# Fitting a minibinder to a Strongyloidea SCP domain

A tryptophan, sharing its helix with a pair of tyrosines, marks the site addressed here on an SCP domain-containing protein from Strongyloidea. The binder is a helical, 94-residue minibinder. All structures and binding outcomes below are computed predictions, not measurements.

Target sequence: MLKMVYDCTIEANALKHANICVYEHSKNEAQPAFGENLYRTTFSGLNKAIAAYQASYLWWRELRDYGVGPSNNFTLALVHRPEKDIAHYAQMAWDTSYKLGCAVVACPNFTYGVCQYGPSGNWIDNLIYTIGNPCSGCPKSYTCNVTEGLCEKK

Starting binder: PKKKVSKDAYRVALKSIFNRGINIEIQIMKAMMKRSGVDEKAIKAFLPVATEFFKKLLKDMYDDDDDDDDDDDDDDKKLDKAEKELEKELKKLQ

Computed backbone of the complex, before any changes:
Amino acid sequence: MLKMVYDCTIEANALKHANICVYEHSKNEAQPAFGENLYRTTFSGLNKAIAAYQASYLWWRELRDYGVGPSNNFTLALVHRPEKDIAHYAQMAWDTSYKLGCAVVACPNFTYGVCQYGPSGNWIDNLIYTIGNPCSGCPKSYTCNVTEGLCEKK
Amino acid sequence: PKKKVSKDAYRVALKSIFNRGINIEIQIMKAMMKRSGVDEKAIKAFLPVATEFFKKLLKDMYDDDDDDDDDDDDDDKKLDKAEKELEKELKKLQ
């Protein structure tokens, strides 16, 4: 599993979308397209760090709340479960997505959080990540952080 | 079939996923503190606090695998308390 790296170019793209203040997925024309997680609260102008905490925790908590099943496969059946959205968690955990950029903006009636991921994840009938020993699939030019069990670029 | 892998391989995979979750949350937090105008020295001092906070929060999420009573009220109370504690620490930096 790759360690996520923060990317300022992706952040700028996330900010451009967030500034529109429309709670919908962006029309991302990048090639390859970025994956995208959206968050809104009912409080306009929430502190950016607090909003980041709320968004990232609630997105990741989908794993506990709803589960992904024992196969760890991102199937249409998984996606179509009513009231059990796990797509935010799946994108965060998507092991080939290694770049991240986010923006939090104060919209008129809500605080808007947008995170984008490159390369995009959430491909139907693909594993969210490969279950196995830590670092067992580290790409060329990556090394294992044995403490975290994540592949890091040197 | 609930599981495709041995319990040992599954347990080891959870470590990597746990640490990826922490890594993502910390990077987002750091970036948003920076965009809020928090001084870089203050951000560096806060990151260990935030890391320990997320470790505790996510550890509770993964450690409840054997408790099938599904007392989600306790988890919601822990989340609310943790958020208030994080908010208090963030206010000290402003």

Each variant is made from, and compared with, the reference: the best design so far. Residues belong to the binder unless identified as the target's.

## The interface edges

Is V12N+D76F favourable or unfavourable for binding?

Prediction: Neither; it looks neutral. In helix 1, Asn12 keeps valine's contact with target Pro134 and hydrogen-bonds to target Asn133. In helix 3, Phe76 gives up a salt bridge to target Arg61. The starting design remains the reference.

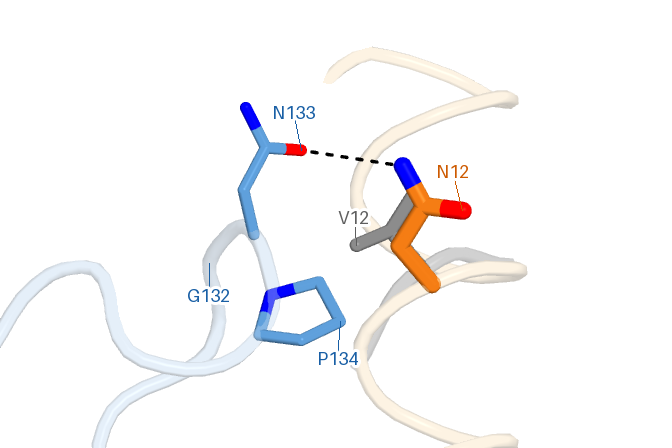
V12N beside target Gly132, Asn133 and Pro134, with the old side chain gray, the new one orange and target residues blue. The close-ups each come from a single predicted structure, whose polar contacts are dashed; the description keeps to bonds found in a majority of the models.

What does E25Y+E83D do to target engagement?

Prediction: Probably nothing. In helix 1, Tyr25 keeps glutamate's contact with target Ser56, bonds to its backbone and reaches target Tyr57. In helix 3, the shorter Asp83 retains target Tyr53 but loses the hydrogen bond to target Gln54. Neither mutation is kept.

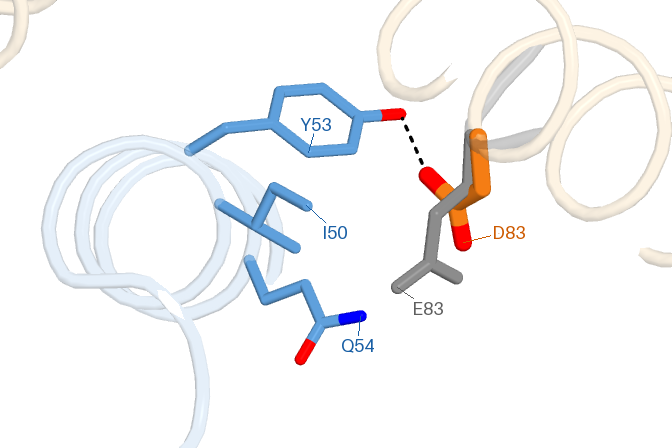
E83D beside target Ile50, Tyr53 and Gln54.

Does V12H+A13N favour or disfavour binding?

Prediction: It favours binding, and this variant becomes the reference. His12 shifts from target Asn133 and Pro134 to target Ile131. Where alanine only touched that isoleucine, Asn13 also meets target Tyr129 and hydrogen-bonds to the target backbone at Thr130 and Gly132. Nearby, Asp8 gains bonds to the backbone of target Val68 and Gly69. An amide plausibly suits this loop's backbone, although neither mutation is tested alone.

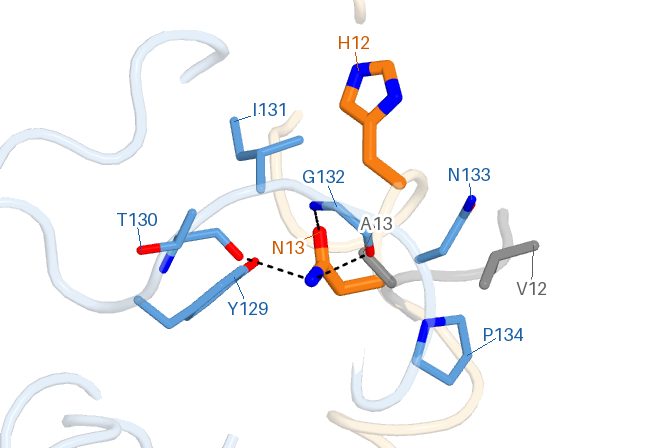
V12H+A13N beside the target stretch from Tyr129 to Pro134.

## Along helix 1

Does E25M+Q27L strengthen, weaken or preserve binding?

Prediction: It strengthens binding, by this estimate, and both mutations join the reference. Met25 extends beyond target Ser56 to target Tyr57 and Trp60. Leu27 surrenders glutamine's backbone hydrogen bonds but nestles against target Met4, Val5, Tyr6 and Leu100. Nonpolar side chains probably suit these largely hydrophobic surroundings, though the credit cannot be divided.

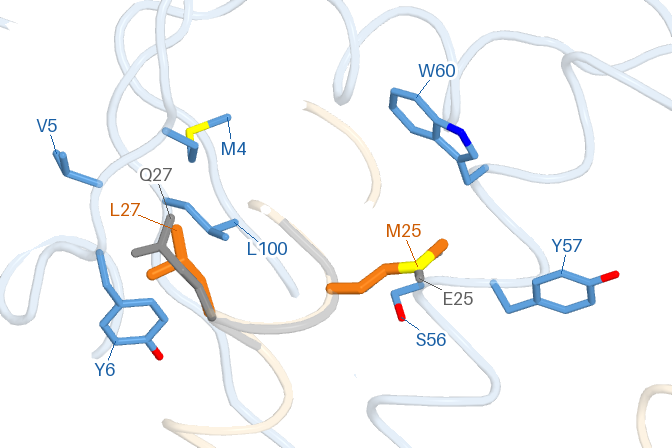
E25M+Q27L among target Met4, Val5, Tyr6, Ser56, Tyr57, Trp60 and Leu100.

Could K7D+R35K weaken the interaction?

Prediction: Unlikely; it should stay similar, so the reference stands. Lys35 preserves arginine's positive charge, its salt bridge to target Glu11 and its contact with target Lys48. Loop position 7 only grazes target Gly69 and Pro70 with either charge.

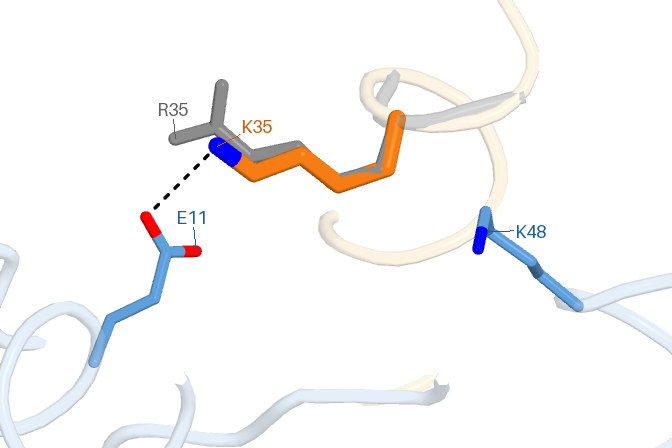
R35K beside target Glu11 and Lys48.

Is N23Q+E83V favourable or unfavourable for binding?

Prediction: It looks neutral and is not kept. Gln23 preserves asparagine's bond to the backbone of target Met4 and adds one to target Glu148. Val83 still touches target Ile50 and Gln54, but loses glutamate's hydrogen bond and its contact with target Tyr53. Gains and losses may cancel, or each may matter little.

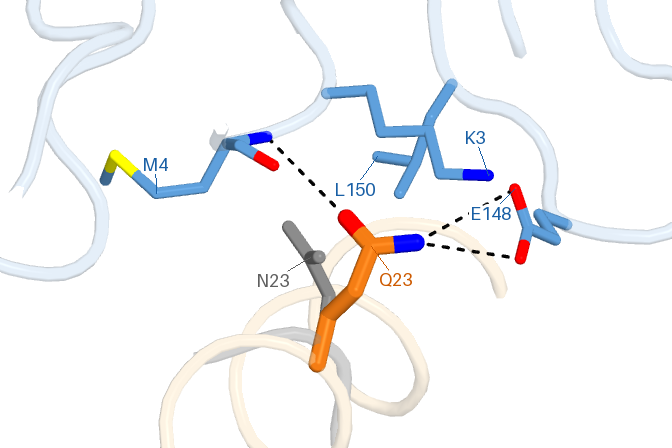
N23Q beside target Lys3, Met4, Glu148 and Leu150.

How does H12Y+Q94S affect target engagement?

Prediction: Probably no change, leaving the reference in place. Tyr12 rests on target Ile131 as histidine does, suggesting that either ring serves. Ser94, at the binder's end, loses only a marginal contact with target Asn47.

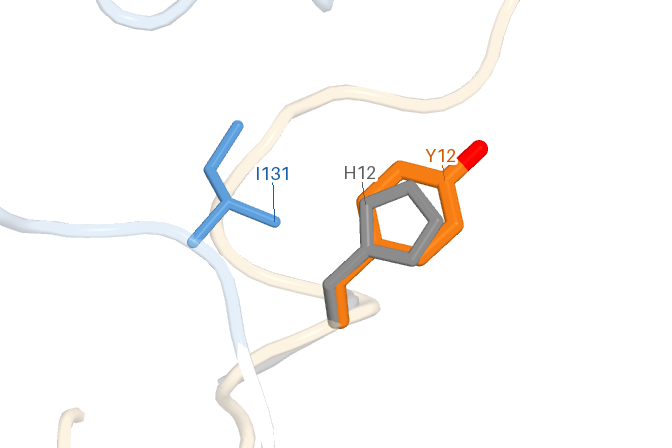
H12Y beside target Ile131.

Does N13H+S36Y favour or disfavour binding?

Prediction: It strongly disfavours binding and is discarded. Tyr36 lies against target Asn47 and Lys48, where serine hardly reached the target. His13, however, has no stable contact, forfeiting asparagine's backbone bonds, and Asp8 and Ala9 lose their bonds to the target's Val68–Gly69 segment. The ring probably cannot fit where the amide does.

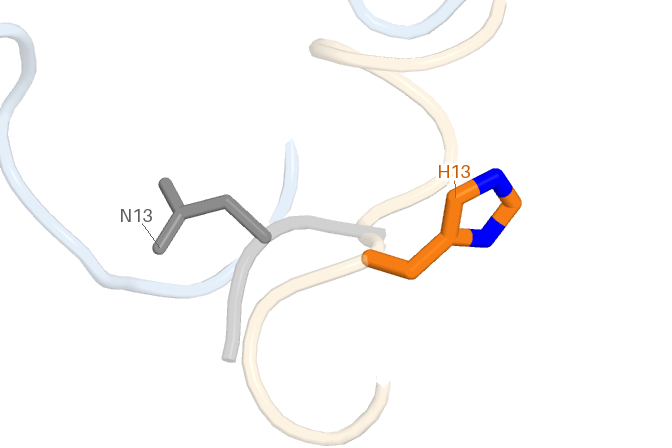
N13H, with the old binder overlaid on the new pose and no target residue near enough to draw.

Does M32N+L79I strengthen, weaken or preserve binding?

Prediction: It preserves binding, by this estimate; the reference is unchanged. Asn32 retains target Lys48 and Ala52 but lacks methionine's reach to target Cys102, Ala103 and Val104. In helix 3, Ile79 keeps target Tyr57 and exchanges target Tyr53 for Arg61. The contacts do not explain why the lost packing is tolerated.

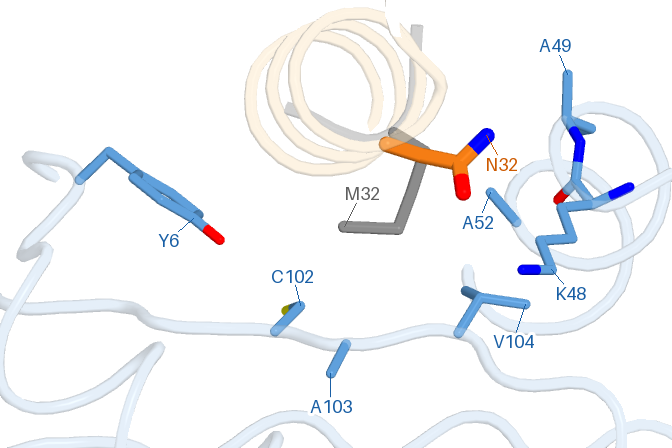
M32N beside target Lys48, Ala52, Cys102, Ala103 and Val104.

Could I17Y+G21A weaken the interaction?

Prediction: Yes, it likely does, so neither mutation is kept. Tyr17 hydrogen-bonds to target Trp60 but trades isoleucine's contacts with target Met1 and Tyr129 for target Leu63 and Tyr89. Ala21 presses on the same tryptophan, which glycine only brushed. Asp8 and Ala9 again lose their loop bonds, suggesting that added bulk displaces the helix.

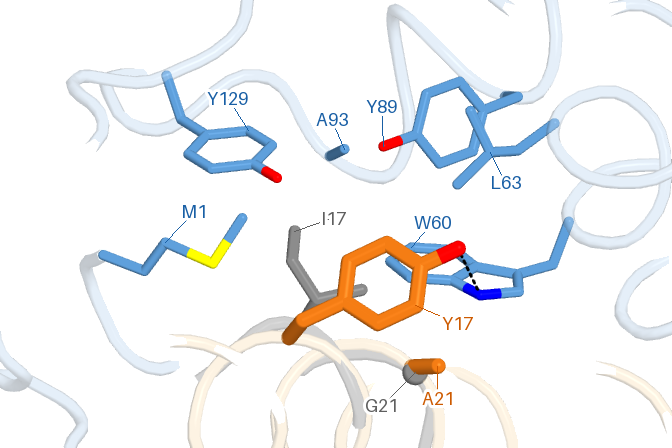
I17Y+G21A among target Met1, Trp60, Leu63, Tyr89 and Tyr129.

## The loop around target Glu148

Is K15V+M25V favourable or unfavourable for binding?

Prediction: Unfavourable; the reference holds. Lys15 lies along target Pro134, Thr147 and Glu148 and bonds to the backbone of target Val146, whereas valine scarcely reaches this surface. Val25 keeps target Ser56 but loses target Tyr57 and Trp60. Valine may be too short at either position, and its branching also suits helices poorly.

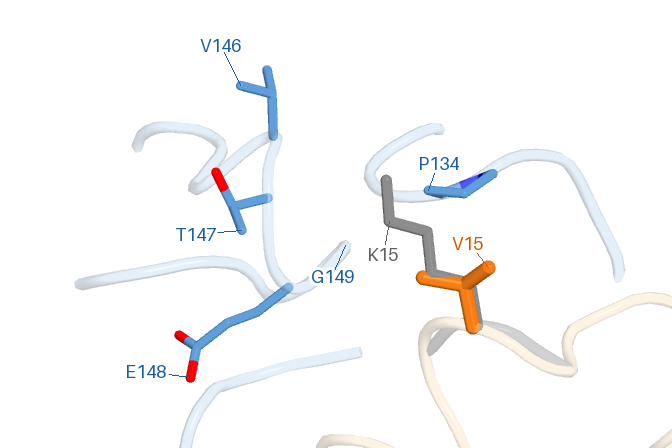
K15V beside target Pro134 and Val146 through Gly149.

What is the consequence of K15R+L27F for target engagement?

Prediction: Probably weaker engagement, so the variant is dropped. Arg15 retains lysine's backbone bond and most of its packing. Phe27 still meets target Met4, Val5 and Tyr6, but both it and Ile28 lose target Leu100. A rigid ring may fit here less well than leucine, though arginine could contribute.

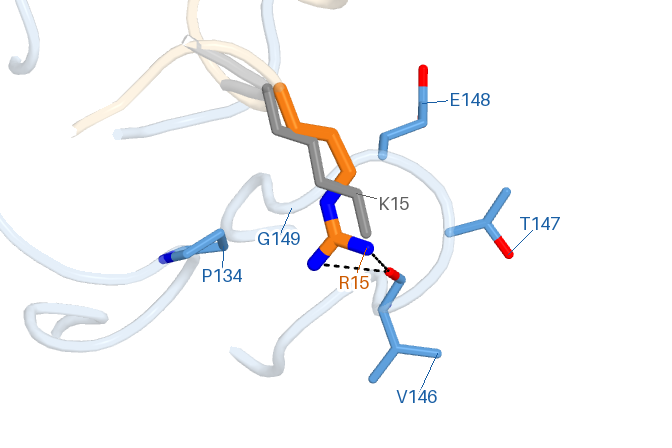
K15R beside target Pro134 and Val146 through Gly149.

## The target's aromatic helix and its surroundings

Does K7G+L58K favour or disfavour binding?

Prediction: It disfavours binding and is not carried forward. Position 7 remains peripheral. In helix 2, Lys58 loses leucine's contact with target Trp60, while Asp75 loses its salt bridge to target Arg64. Replacing hydrophobic packing with a charge is the likelier cause, although glycine could also loosen its loop.

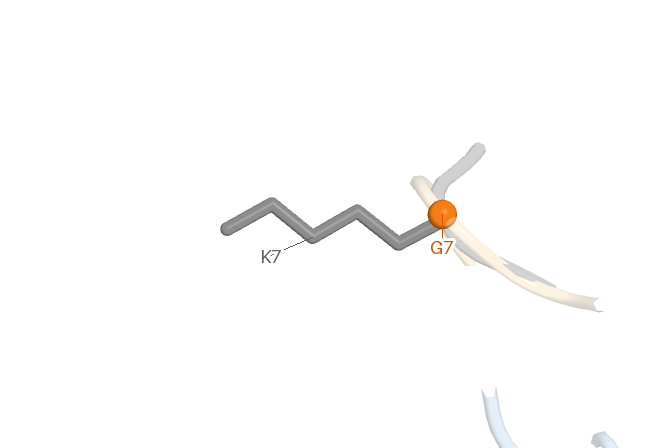
K7G, with no target residue near enough to draw.

Does N23W+E83I strengthen, weaken or preserve binding?

Prediction: Binding is preserved, by this estimate, and so is the reference. Like asparagine, Trp23 touches target Lys3 and Met4 and bonds to the latter's backbone. Ile83 keeps glutamate's packing against target Ile50, Tyr53 and Gln54 without its hydrogen bond, which therefore seems dispensable.

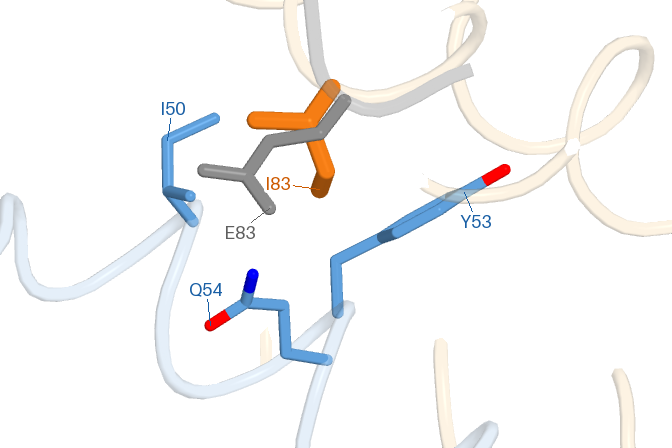
E83I beside target Ile50, Tyr53 and Gln54.

Could K15L+L79A weaken the interaction?

Prediction: Unlikely; it should stay similar, and the reference remains. Leu15 lacks lysine's hydrogen bond but lies against target Pro134, Glu148 and Gly149, so reach may matter more than charge here. Ala79 loses packing with target Tyr53 while keeping its backbone bond to that residue and its contact with target Tyr57.

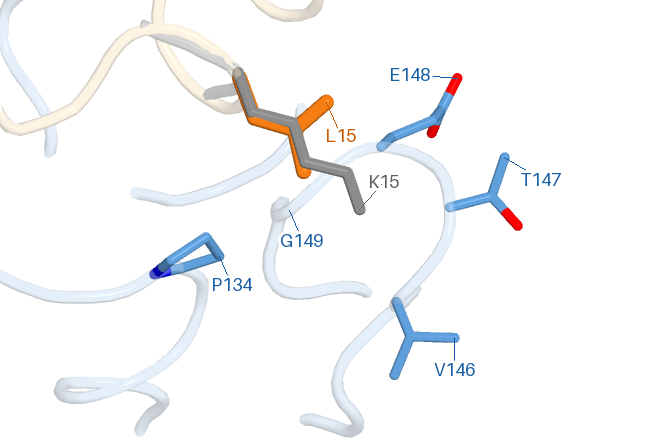
K15L beside target Pro134 and Val146 through Gly149.

Is L79F+E87V favourable or unfavourable for binding?

Prediction: Neither, and the mutations are left behind. Phe79 loses leucine's hold on target Tyr53 and only skims target Tyr57. Val87 touches target Ile50, as glutamate does. Helix 3 again appears tolerant of substitution.

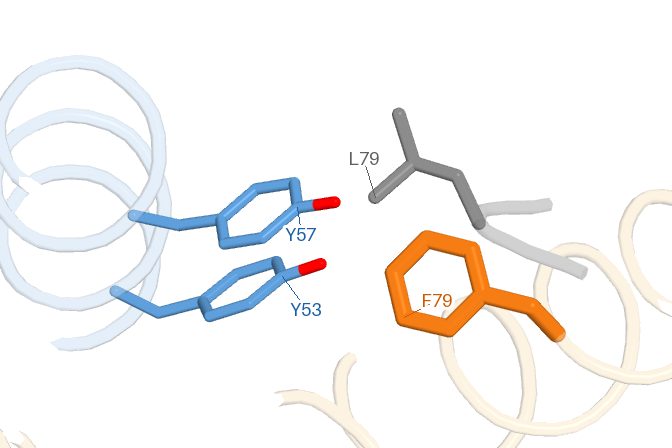
L79F beside target Tyr53 and Tyr57, with the old binder overlaid on the new pose.

How does I24W+L58M affect target engagement?

Prediction: Probably weaker engagement; the reference stays. Met58 keeps leucine's contact with target Trp60. In helix 1, Trp24 reaches beyond isoleucine's partners, target Met4 and Met92, to target Ser56, Trp59, Leu100 and Cys115, and hydrogen-bonds to target Tyr117. Yet Ile17, Ile28 and Met29 lose target Trp60, Cys115 and Tyr53, respectively. The large ring may gain its contacts by prying its neighbours away.

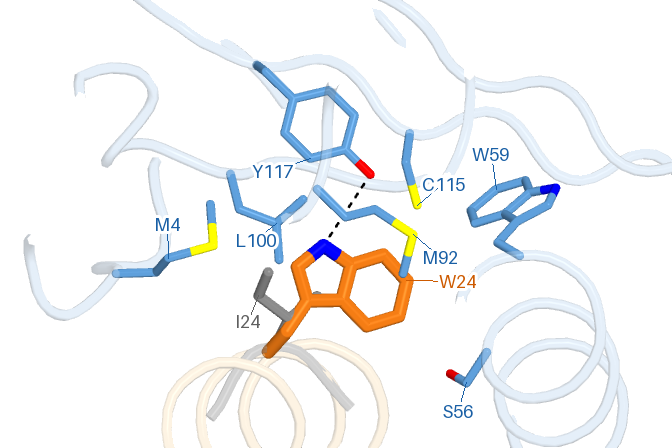
I24W among target Met4, Ser56, Trp59, Met92, Leu100, Cys115 and Tyr117.

Does N13Y+N23M favour or disfavour binding?

Prediction: It strongly disfavours binding and is discarded. Tyr13 touches target Ile131 and Gly132 without asparagine's backbone bonds, and Asp8 again loses its own. Met23 adds contact with target Leu150 but loses the bond to target Met4. That loss may contribute, but both large setbacks involve replacing Asn13, which points to that position.

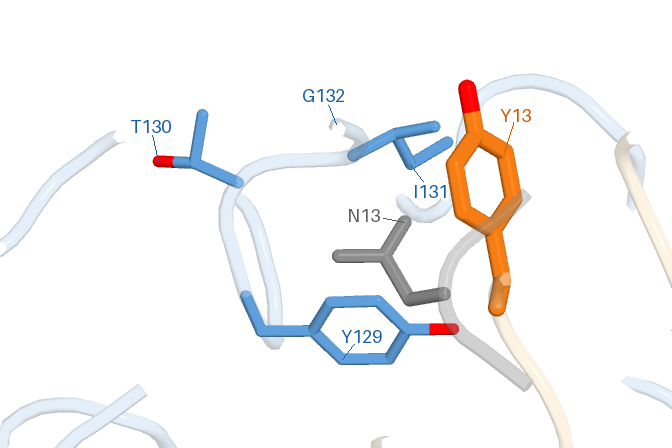
N13Y beside target Tyr129, Thr130, Ile131 and Gly132.

## The whole interface

The best design carries V12H+A13N+E25M+Q27L. Its interface is confidently modelled, and it is predicted to bind far better than the starting design.

Final binder: PKKKVSKDAYRHNLKSIFNRGINIMILIMKAMMKRSGVDEKAIKAFLPVATEFFKKLLKDMYDDDDDDDDDDDDDDKKLDKAEKELEKELKKLQ

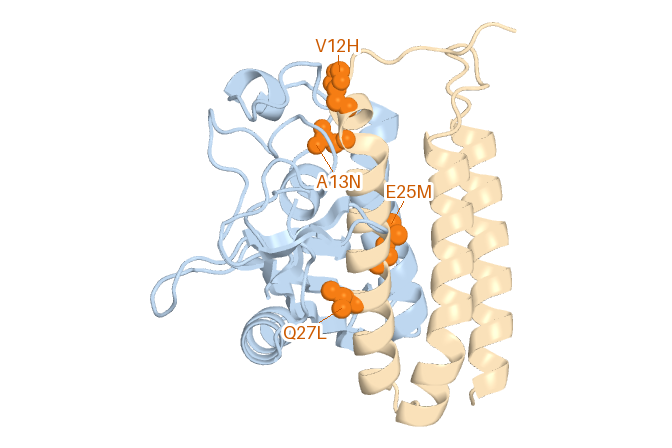
The final complex, with the target pale blue, the binder pale orange and the side chains changed from the start as orange spheres.

The predictions favour an interface carried by helix 1, with polar side chains facing the target's loop backbones. Asn13 is the clearest case, accompanied by Asp8. Ser16, Asn19 and Arg20 also bond to the target backbone, although they are never varied. Between the target's hydrophobic side chains, the predictions favour medium-sized nonpolar residues: Ile17, Ile24, Met25 and Leu27, supported by Leu58 from helix 2.

Position 15 appears to accept lysine or leucine, position 12 histidine or tyrosine, and position 23 various hydrogen-bond donors. The tested positions of helix 3 are permissive. Because mutations come in pairs, individual blame remains an inference, but the predictions argue against rings at 13, 17, 24 and 27, valine at 15 and 25 together, and lysine at 58.